# A nanobody against a transposase, side chain by side chain

The transposase surface covered by this nanobody has three parts: an exposed strand edge, the loop leading into it, and a neighbouring helix with a nonpolar face.

Target sequence: MLFKYQAPAGYKATSIEIGGQTFEVSNGLITTDIDIIHMLKPLGFERFIEQSETKKPTTKAIAE

Starting nanobody: QVQLVETGGGLVQPGGSLRLSCTASGFTVSNSNMNWVRQAPGKGLEWLSGILAWRGIKYYADSVKGRFTISRDNAKNTLYLQMNSLQPDDTAVYFCAKDGIDTPVPTNFLENIAYWGQGTQVTVSS

This is the structural model for those sequences.
């Protein structure tokens, strides 16, 4: 099962190391097979629930 | 009074390695969001890496990820940048930098930096 986490707007880092484990930020998203919301939420990330690509959520557009 | 002093710069061949040190005074490195930034000749400032006070979370820009490692030694109040696989494009003045506000939310970009060291020159050349 893959989890996706959306970075905050204007995020410049493309690699994050948490507890010796490295996570890549690609197109504003971290995709991983482990649930790490408890570590990412304090860093400003949110769970990303994939919707139709033609539908823009009211909370956040994809940002670069 | 916040002070940051970088050391460890120098001349190195392509493919080589160098470790930069930043000795801090007037604050505790482990309680601060700390950064490395560089400025290549004739270029603007480029943010490279940061480490948060919050759990020591480490961040890397695309240009240096996998080659550079940020770390700190809390007993020596010192920040480090281990630079491996250096290329001529890494030639720059390297700055140690402290964010002005040390929040648990990451503030690892240039606009959040309030305190700068004097910089140390790194030259990568044959």
């Amino acid at each position: 099962m893959l989890f996706k986490y959306q970075a905050p707007a204007g995020y410049k880092a493309t690699s994050i190391e948490i507890g010796g484990q490295t996570f890549e930020v690609s197109n504003g998203l971290i995709t991983t097979d482990i649930d790490i919301i408890h570590m990412l939420k304090p860093l400003g990330f949110e769970r990303f629930i994939e919707q139709s690509e033609t539908k823009k959520p009211t909370t956040k557009a994809i940002a670069e | 009074q916040v002070q940051l002093v970088e050391t460890g710069g120098g001349l190195v061949q392509p493919g080589g390695s160098l470790r930069l040190s930043c000795t801090a005074s007037g604050f505790t490195v482990s309680n601060s969001n700390m950064n490395w930034v560089r400025q290549a000749p004739g270029k603007g400032l480029e943010w490279l890496s940061g480490i948060l006070a919050w759990r020591g979370i480490k961040y890397y820009a695309d240009s240096v990820k996998g080659r550079f490692t940020i770390s700190r030694d809390n007993a020596k109040n010192t920040l480090y940048l281990q630079m491996n696989s250096l290329q001529p494009d890494d030639t720059a003045v390297y700055f140690c930098a402290k964010d002005g506000i040390d929040t648990p939310v990451p503030t690892n970009f240039l606009e959040n930096i309030a305190y700068w060291g004097q910089g140390t020159q790194v030259t990568v050349s044959s």

All structures and binding outcomes here are computer predictions, not measurements. Residues are numbered sequentially along each chain, without an antibody numbering scheme.

At the start, binder Lys58 and Tyr60 form backbone hydrogen bonds with the target strand at Thr14, Ser15 and Glu17. Binder Trp54, Arg55 and Ile57 in CDR2 meet the helix, while Phe109 in CDR3 lies against the loop. Each trial mutates the best design so far, called the template, and is compared with it.

## Trial 1: V105F and T107V

In the binder's CDR3, Val105 only grazes target Pro42, and Thr107 makes no lasting contact. With both replaced, predicted binding is improved, and the variant becomes the template.

Phe105 spreads over target Pro42, Leu43 and Gly44. Val107 rests against target Pro8, Gly10 and Tyr11 and forms a backbone hydrogen bond with Lys12. Binder Phe109 also gains target Ala13, while binder Tyr59 leaves Tyr11. Burying more nonpolar surface probably helps, though neither mutation can be credited alone.

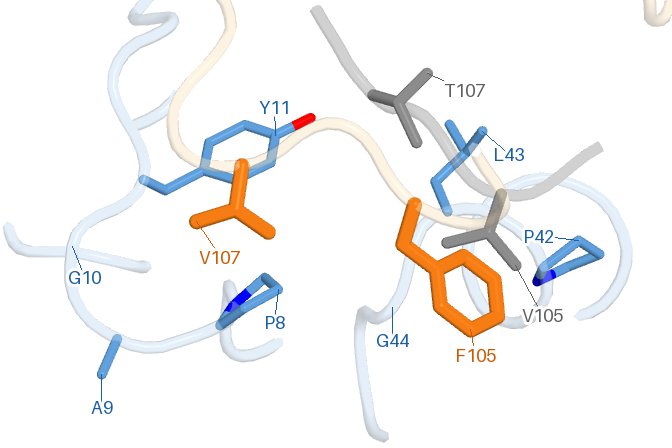
V105F and T107V near target Pro8 to Tyr11 and Pro42 to Gly44, with the old binder laid onto the new pose, old side chains in gray, new ones in orange and target residues in blue. Here and below, any dashes link polar atoms that lie close in one sampled model; the description keeps to bonds found in a majority of the models.

## Trial 2: F105W and N108R

Binder Phe105 covers target Pro42, Leu43 and Gly44, and Asn108 brushes target Lys12. The double mutant ranks worse and is set aside.

Trp105 keeps Pro42 and Leu43 but misses Gly44, and Arg108 finds no stable partner. Binder Val107 loses target Tyr11 and its bond to Lys12. The larger ring may displace CDR3, or a positive charge may be unwelcome near the lysine.

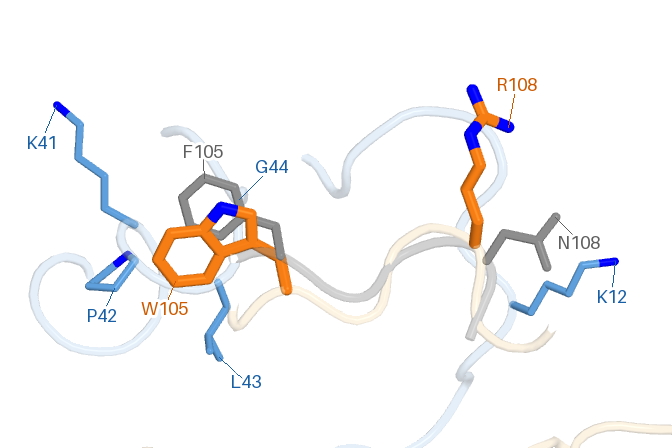
F105W and N108R with target Lys12 and Lys41 to Gly44.

## Trial 3: F109I

Isoleucine replaces binder Phe109, which lies on target Lys12 and Ala13. The result is a predicted loss, so phenylalanine stays.

Ile109 has no persistent contact, and binder Val107 loses target Pro8 and the Lys12 bond, although binder Pro104 now reaches the helix. Hydrophobicity alone seems insufficient at position 109, where a shorter, branched side chain probably lacks the ring's reach and flat face.

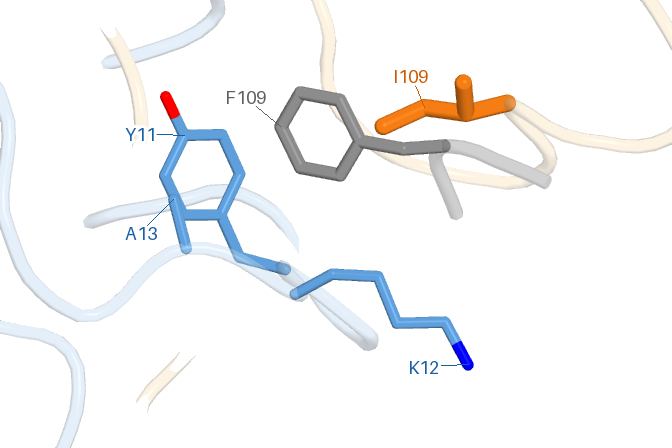
F109I beside target Tyr11, Lys12 and Ala13.

## Trial 4: W54V and V107L

Binder Trp54 sits on Met39, Pro42 and Leu43 of the target helix, while Val107 meets the target's Pro8, Gly10, Tyr11 and Lys12. Predicted binding is greatly reduced, and neither mutation is kept.

The variant cannot be placed reliably on the target, so its contacts are unknown. Shrinking a broad indole to valine is a plausible cause, but the leucine may contribute.

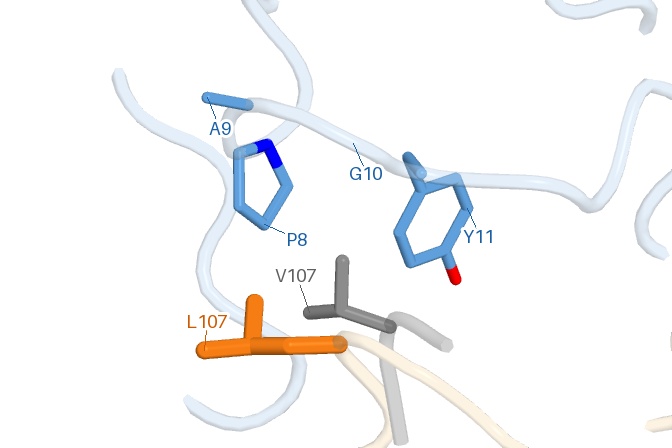
V107L with target Pro8, Ala9, Gly10 and Tyr11.

## Trial 5: K58E and F109Y

Lys58 in the binder's CDR2 lies against target Glu17 and pairs with its backbone, and binder Phe109 touches Lys12 and Ala13. This variant is far inferior by the score, and the template stands.

No dependable binding geometry emerges. Glutamate could make the same backbone bond, but its charge may repel Glu17. The hydroxyl added at position 109 could also be costly to bury.

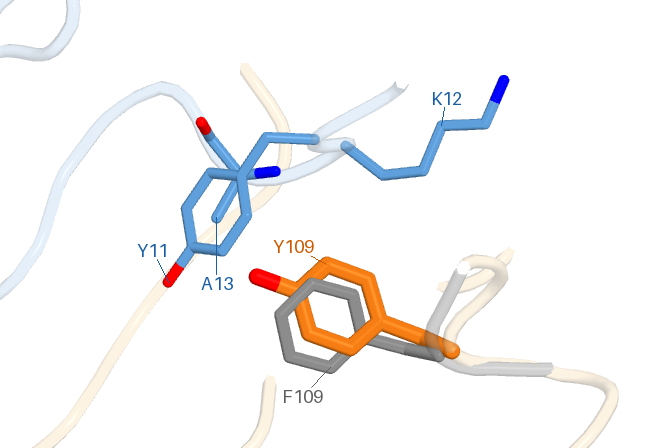
F109Y near target Tyr11, Lys12 and Ala13, with the variant laid onto the earlier design's pose.

## Trial 6: F105Y and V107T

Each mutation introduces a hydroxyl, one where binder Phe105 meets target Pro42 to Gly44, the other where binder Val107 meets Pro8 and Gly10 to Lys12. The pair ranks worse and is dropped.

Tyr105 retains the phenylalanine's partners, whereas Thr107 loses hold of the loop. Threonine and valine are similar in shape, which suggests that polarity at position 107 is a liability, though a cost from the tyrosine cannot be excluded.

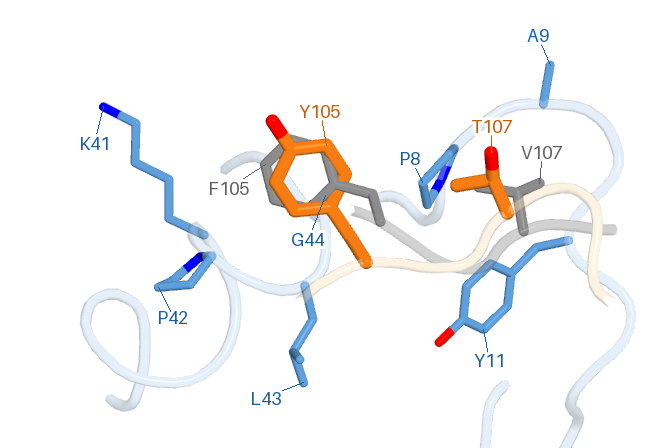
F105Y and V107T with target Pro8, Ala9, Tyr11 and Lys41 to Gly44.

## Trial 7: R55I

Binder Arg55 leans on Met39 of the target helix. Changing it to isoleucine brings a large predicted loss, and arginine is retained.

Ile55 makes no regular contact, and neighbouring Trp54 comes away from target Met39, Pro42 and Leu43 altogether. Arginine's long, flexible chain can pack against nonpolar groups while its charge stays in water, and here it may also help to position the tryptophan.

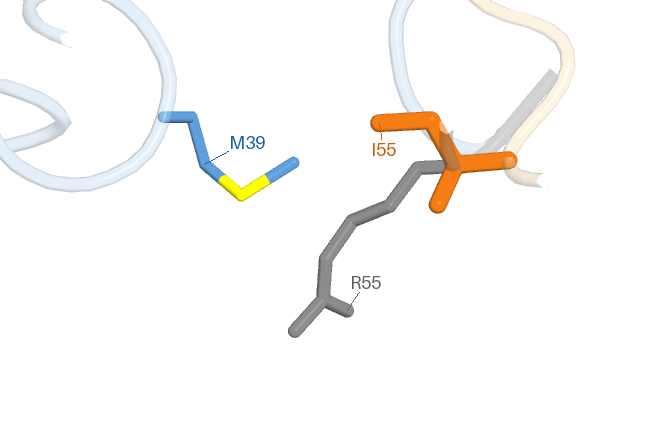
R55I beside target Met39.

## Trial 8: W54Y

One aromatic ring replaces another at binder Trp54, which covers target Met39, Pro42 and Leu43. The variant ranks far worse, leaving the template as it is.

Tyr54 still touches Pro42 and Leu43 and forms a hydrogen bond to the backbone of target His38, but it misses Met39. These modest changes hardly explain so large a loss. The breadth of the indole may matter more than an added polar bond.

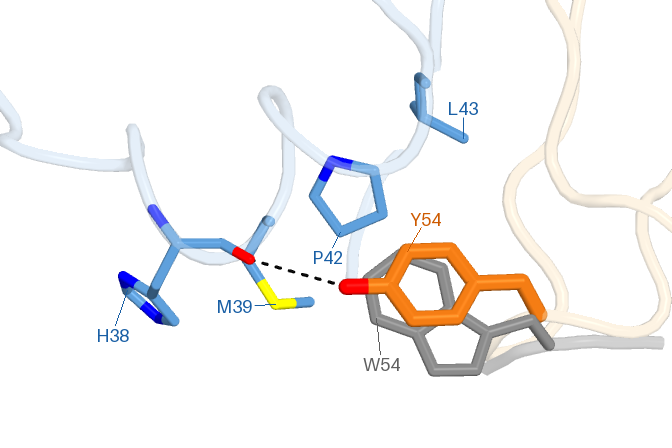
W54Y with target His38, Met39, Pro42 and Leu43.

## Trial 9: V107M

Methionine takes the place of binder Val107, which contacts target Pro8, Gly10 and Tyr11 and bonds to the Lys12 backbone. Predicted binding is essentially unchanged, and valine remains in the template.

Met107 touches only Pro8. Elsewhere, binder Trp47 reaches target Lys12, and binder Lys65 forms a hydrogen bond to Thr14. These gains may offset the losses, and the backbone bond to Lys12 appears dispensable.

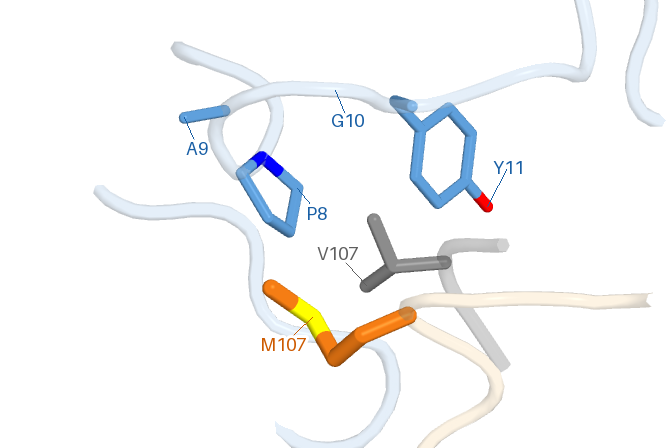
V107M beside target Pro8 to Tyr11.

## Trial 10: I57M and F105Y

Binder Ile57 bridges target Ile18 on the strand and Leu43 on the helix, and binder Phe105 rests on Pro42 to Gly44. Together the mutations sharply reduce predicted binding and are discarded.

The modelled complex is too uncertain to assign contacts. Since Tyr105 keeps its packing in trial 6, suspicion falls on Met57, which may fit less snugly than a branched isoleucine, but this trial does not isolate it.

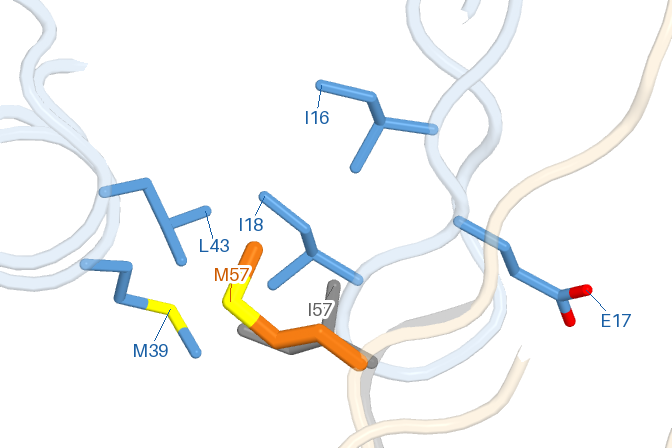
I57M among target Ile16, Glu17, Ile18, Met39 and Leu43.

## Trial 11: V107E and F109V

Both binder positions face the target loop, Val107 at Pro8 and Gly10 to Lys12, and Phe109 at Lys12 and Ala13. The mutant is inferior by the score and is not carried forward.

Glu107 only skims target Tyr11 and Val109 has no lasting contact, although binder Pro106 now settles on Tyr11. A charge at one position and a shorter side chain at the other probably leave the loop poorly covered.

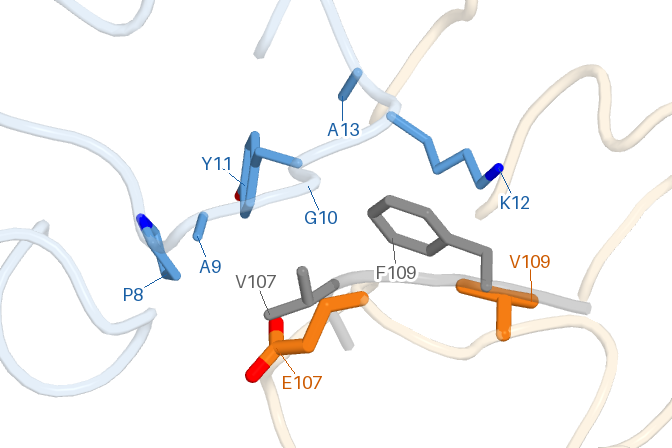
V107E and F109V along target Pro8 to Ala13.

## Trial 12: W54R and F109A

The mutated binder residues are Trp54, on target Met39, Pro42 and Leu43, and Phe109, on target Lys12 and Ala13. A large predicted loss follows, and both rings stay in the template.

No trustworthy arrangement of the two proteins is found. Removing aromatic surface from helix and loop at once is a likely cause, with the share of each mutation unknown.

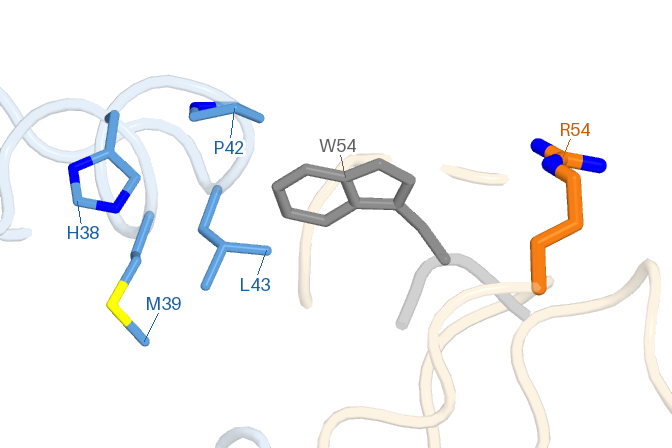
W54R near target His38, Met39, Pro42 and Leu43.

## Trial 13: W54Y and F109Y

Tyrosine replaces both binder Trp54, on the target helix, and Phe109, on target Lys12 and Ala13. This combination ranks far worse and is not adopted.

Its placement on the target is unresolved. W54Y alone causes a large predicted loss and could account for this one, so little can be inferred about Tyr109.

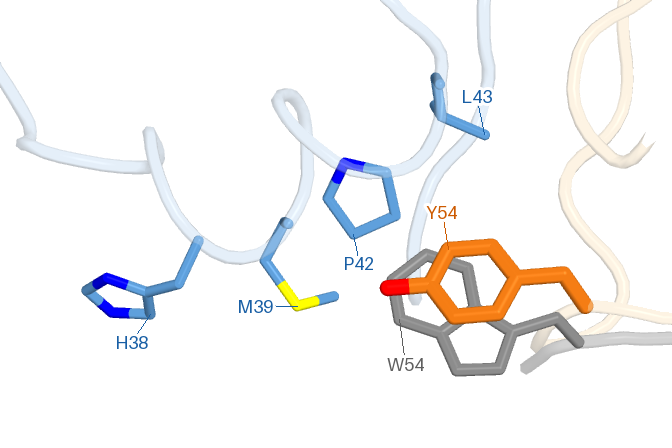
W54Y beside target His38, Met39, Pro42 and Leu43.

## Trial 14: I57W

Binder Ile57, in contact with target Ile18 and Leu43, becomes tryptophan. Predicted binding is severely reduced, so isoleucine is kept.

There is no reliable complex to inspect. The space between strand and helix probably suits a compact aliphatic group and cannot accommodate a bulky, rigid indole.

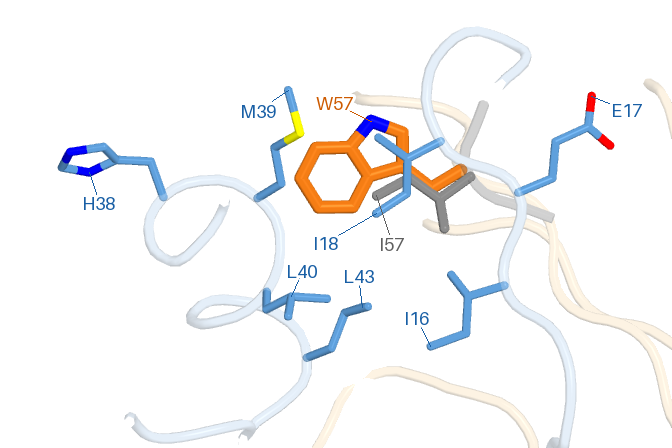
I57W with target Ile16 to Ile18, His38 to Leu40, and Leu43.

## Trial 15: Y59L

Tyr59 in the binder's CDR2 lies against target Ala13 and Ile16. The leucine variant is superior by the score and becomes the template.

Leu59 holds on to Ile16, and binder Trp47 gains target Lys12, while binder Trp54 loses Met39 and Leu43. The contacts offer no clear explanation for the gain. A smaller aliphatic side chain may simply fit better against Ile16.

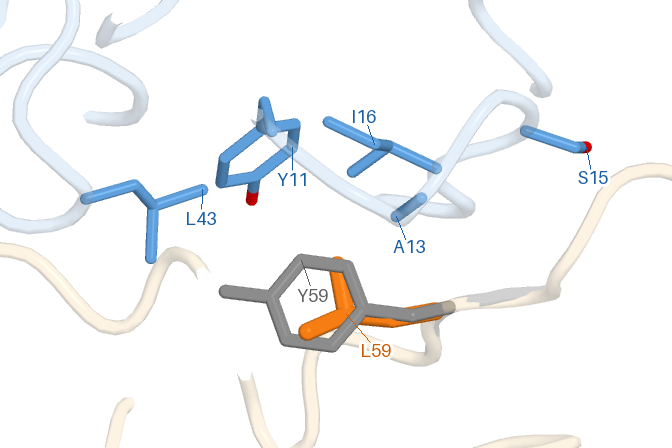
Y59L with target Tyr11, Ala13, Ser15, Ile16 and Leu43.

## Trial 16: P104M and P106Q

In the binder's CDR3, Pro104 grazes target Pro42 and Leu43, and Pro106 just reaches target Tyr11. Replacing both gives a predicted gain, and the mutations are carried forward.

Neither Met104 nor Gln106 contacts the target consistently. Binder Trp54 regains target Met39, and binder Val107 loses Pro8. Direct contact does not explain the result, but removing the prolines may let the CDR3 backbone settle more comfortably.

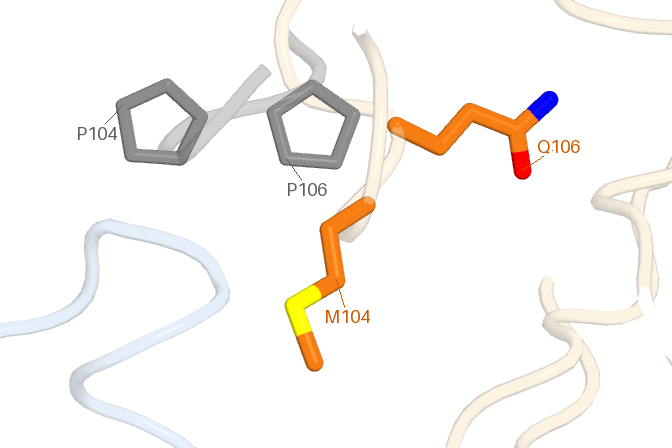
P104M and P106Q, with the old binder laid onto the new pose and no target residue close enough to be drawn.

## The resulting design

The best design is that of trial 16. It carries Y59L, P104M, V105F, P106Q and T107V, ranks far better than the start, and has a confidently predicted interface.

Final nanobody: QVQLVETGGGLVQPGGSLRLSCTASGFTVSNSNMNWVRQAPGKGLEWLSGILAWRGIKLYADSVKGRFTISRDNAKNTLYLQMNSLQPDDTAVYFCAKDGIDTMFQVNFLENIAYWGQGTQVTVSS

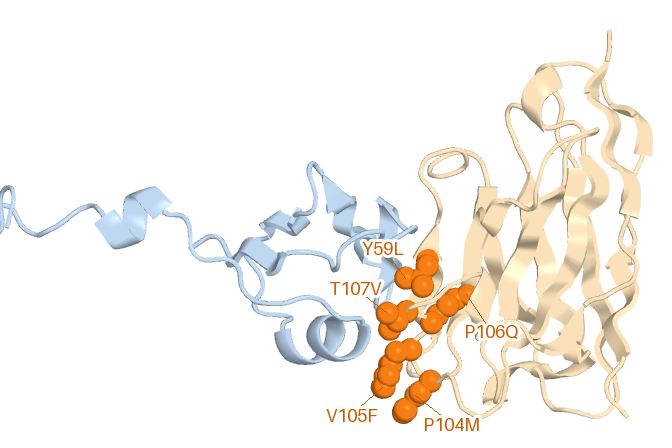
The whole final complex, with the target in pale blue, the binder in pale orange and side chains that differ from the start as orange spheres.

## What this target asks of a binder

Along the strand, the favoured designs preserve a polar network. Binder Lys58 and Tyr60 pair with the target backbone, Asp62 bonds to target Thr14, and Lys65 forms a salt bridge with target Glu24. None of these is tested alone.

Over the helix and the adjoining strand, the predictions favour well-fitted packing: tryptophan at binder position 54 with arginine at 55, compact isoleucine at 57, leucine at 59 and, on evidence from paired mutations only, phenylalanine at 105. At the target loop they favour phenylalanine at 109 and a nonpolar residue, valine or methionine, at 107. Methionine at 104 and glutamine at 106 are jointly preferred to prolines, probably for indirect reasons.

The predictions argue against smaller side chains at 54 and 109, isoleucine at 55 and a bulky ring at 57. Less certainly, they also disfavour a negative charge at 58 and a polar residue at 107.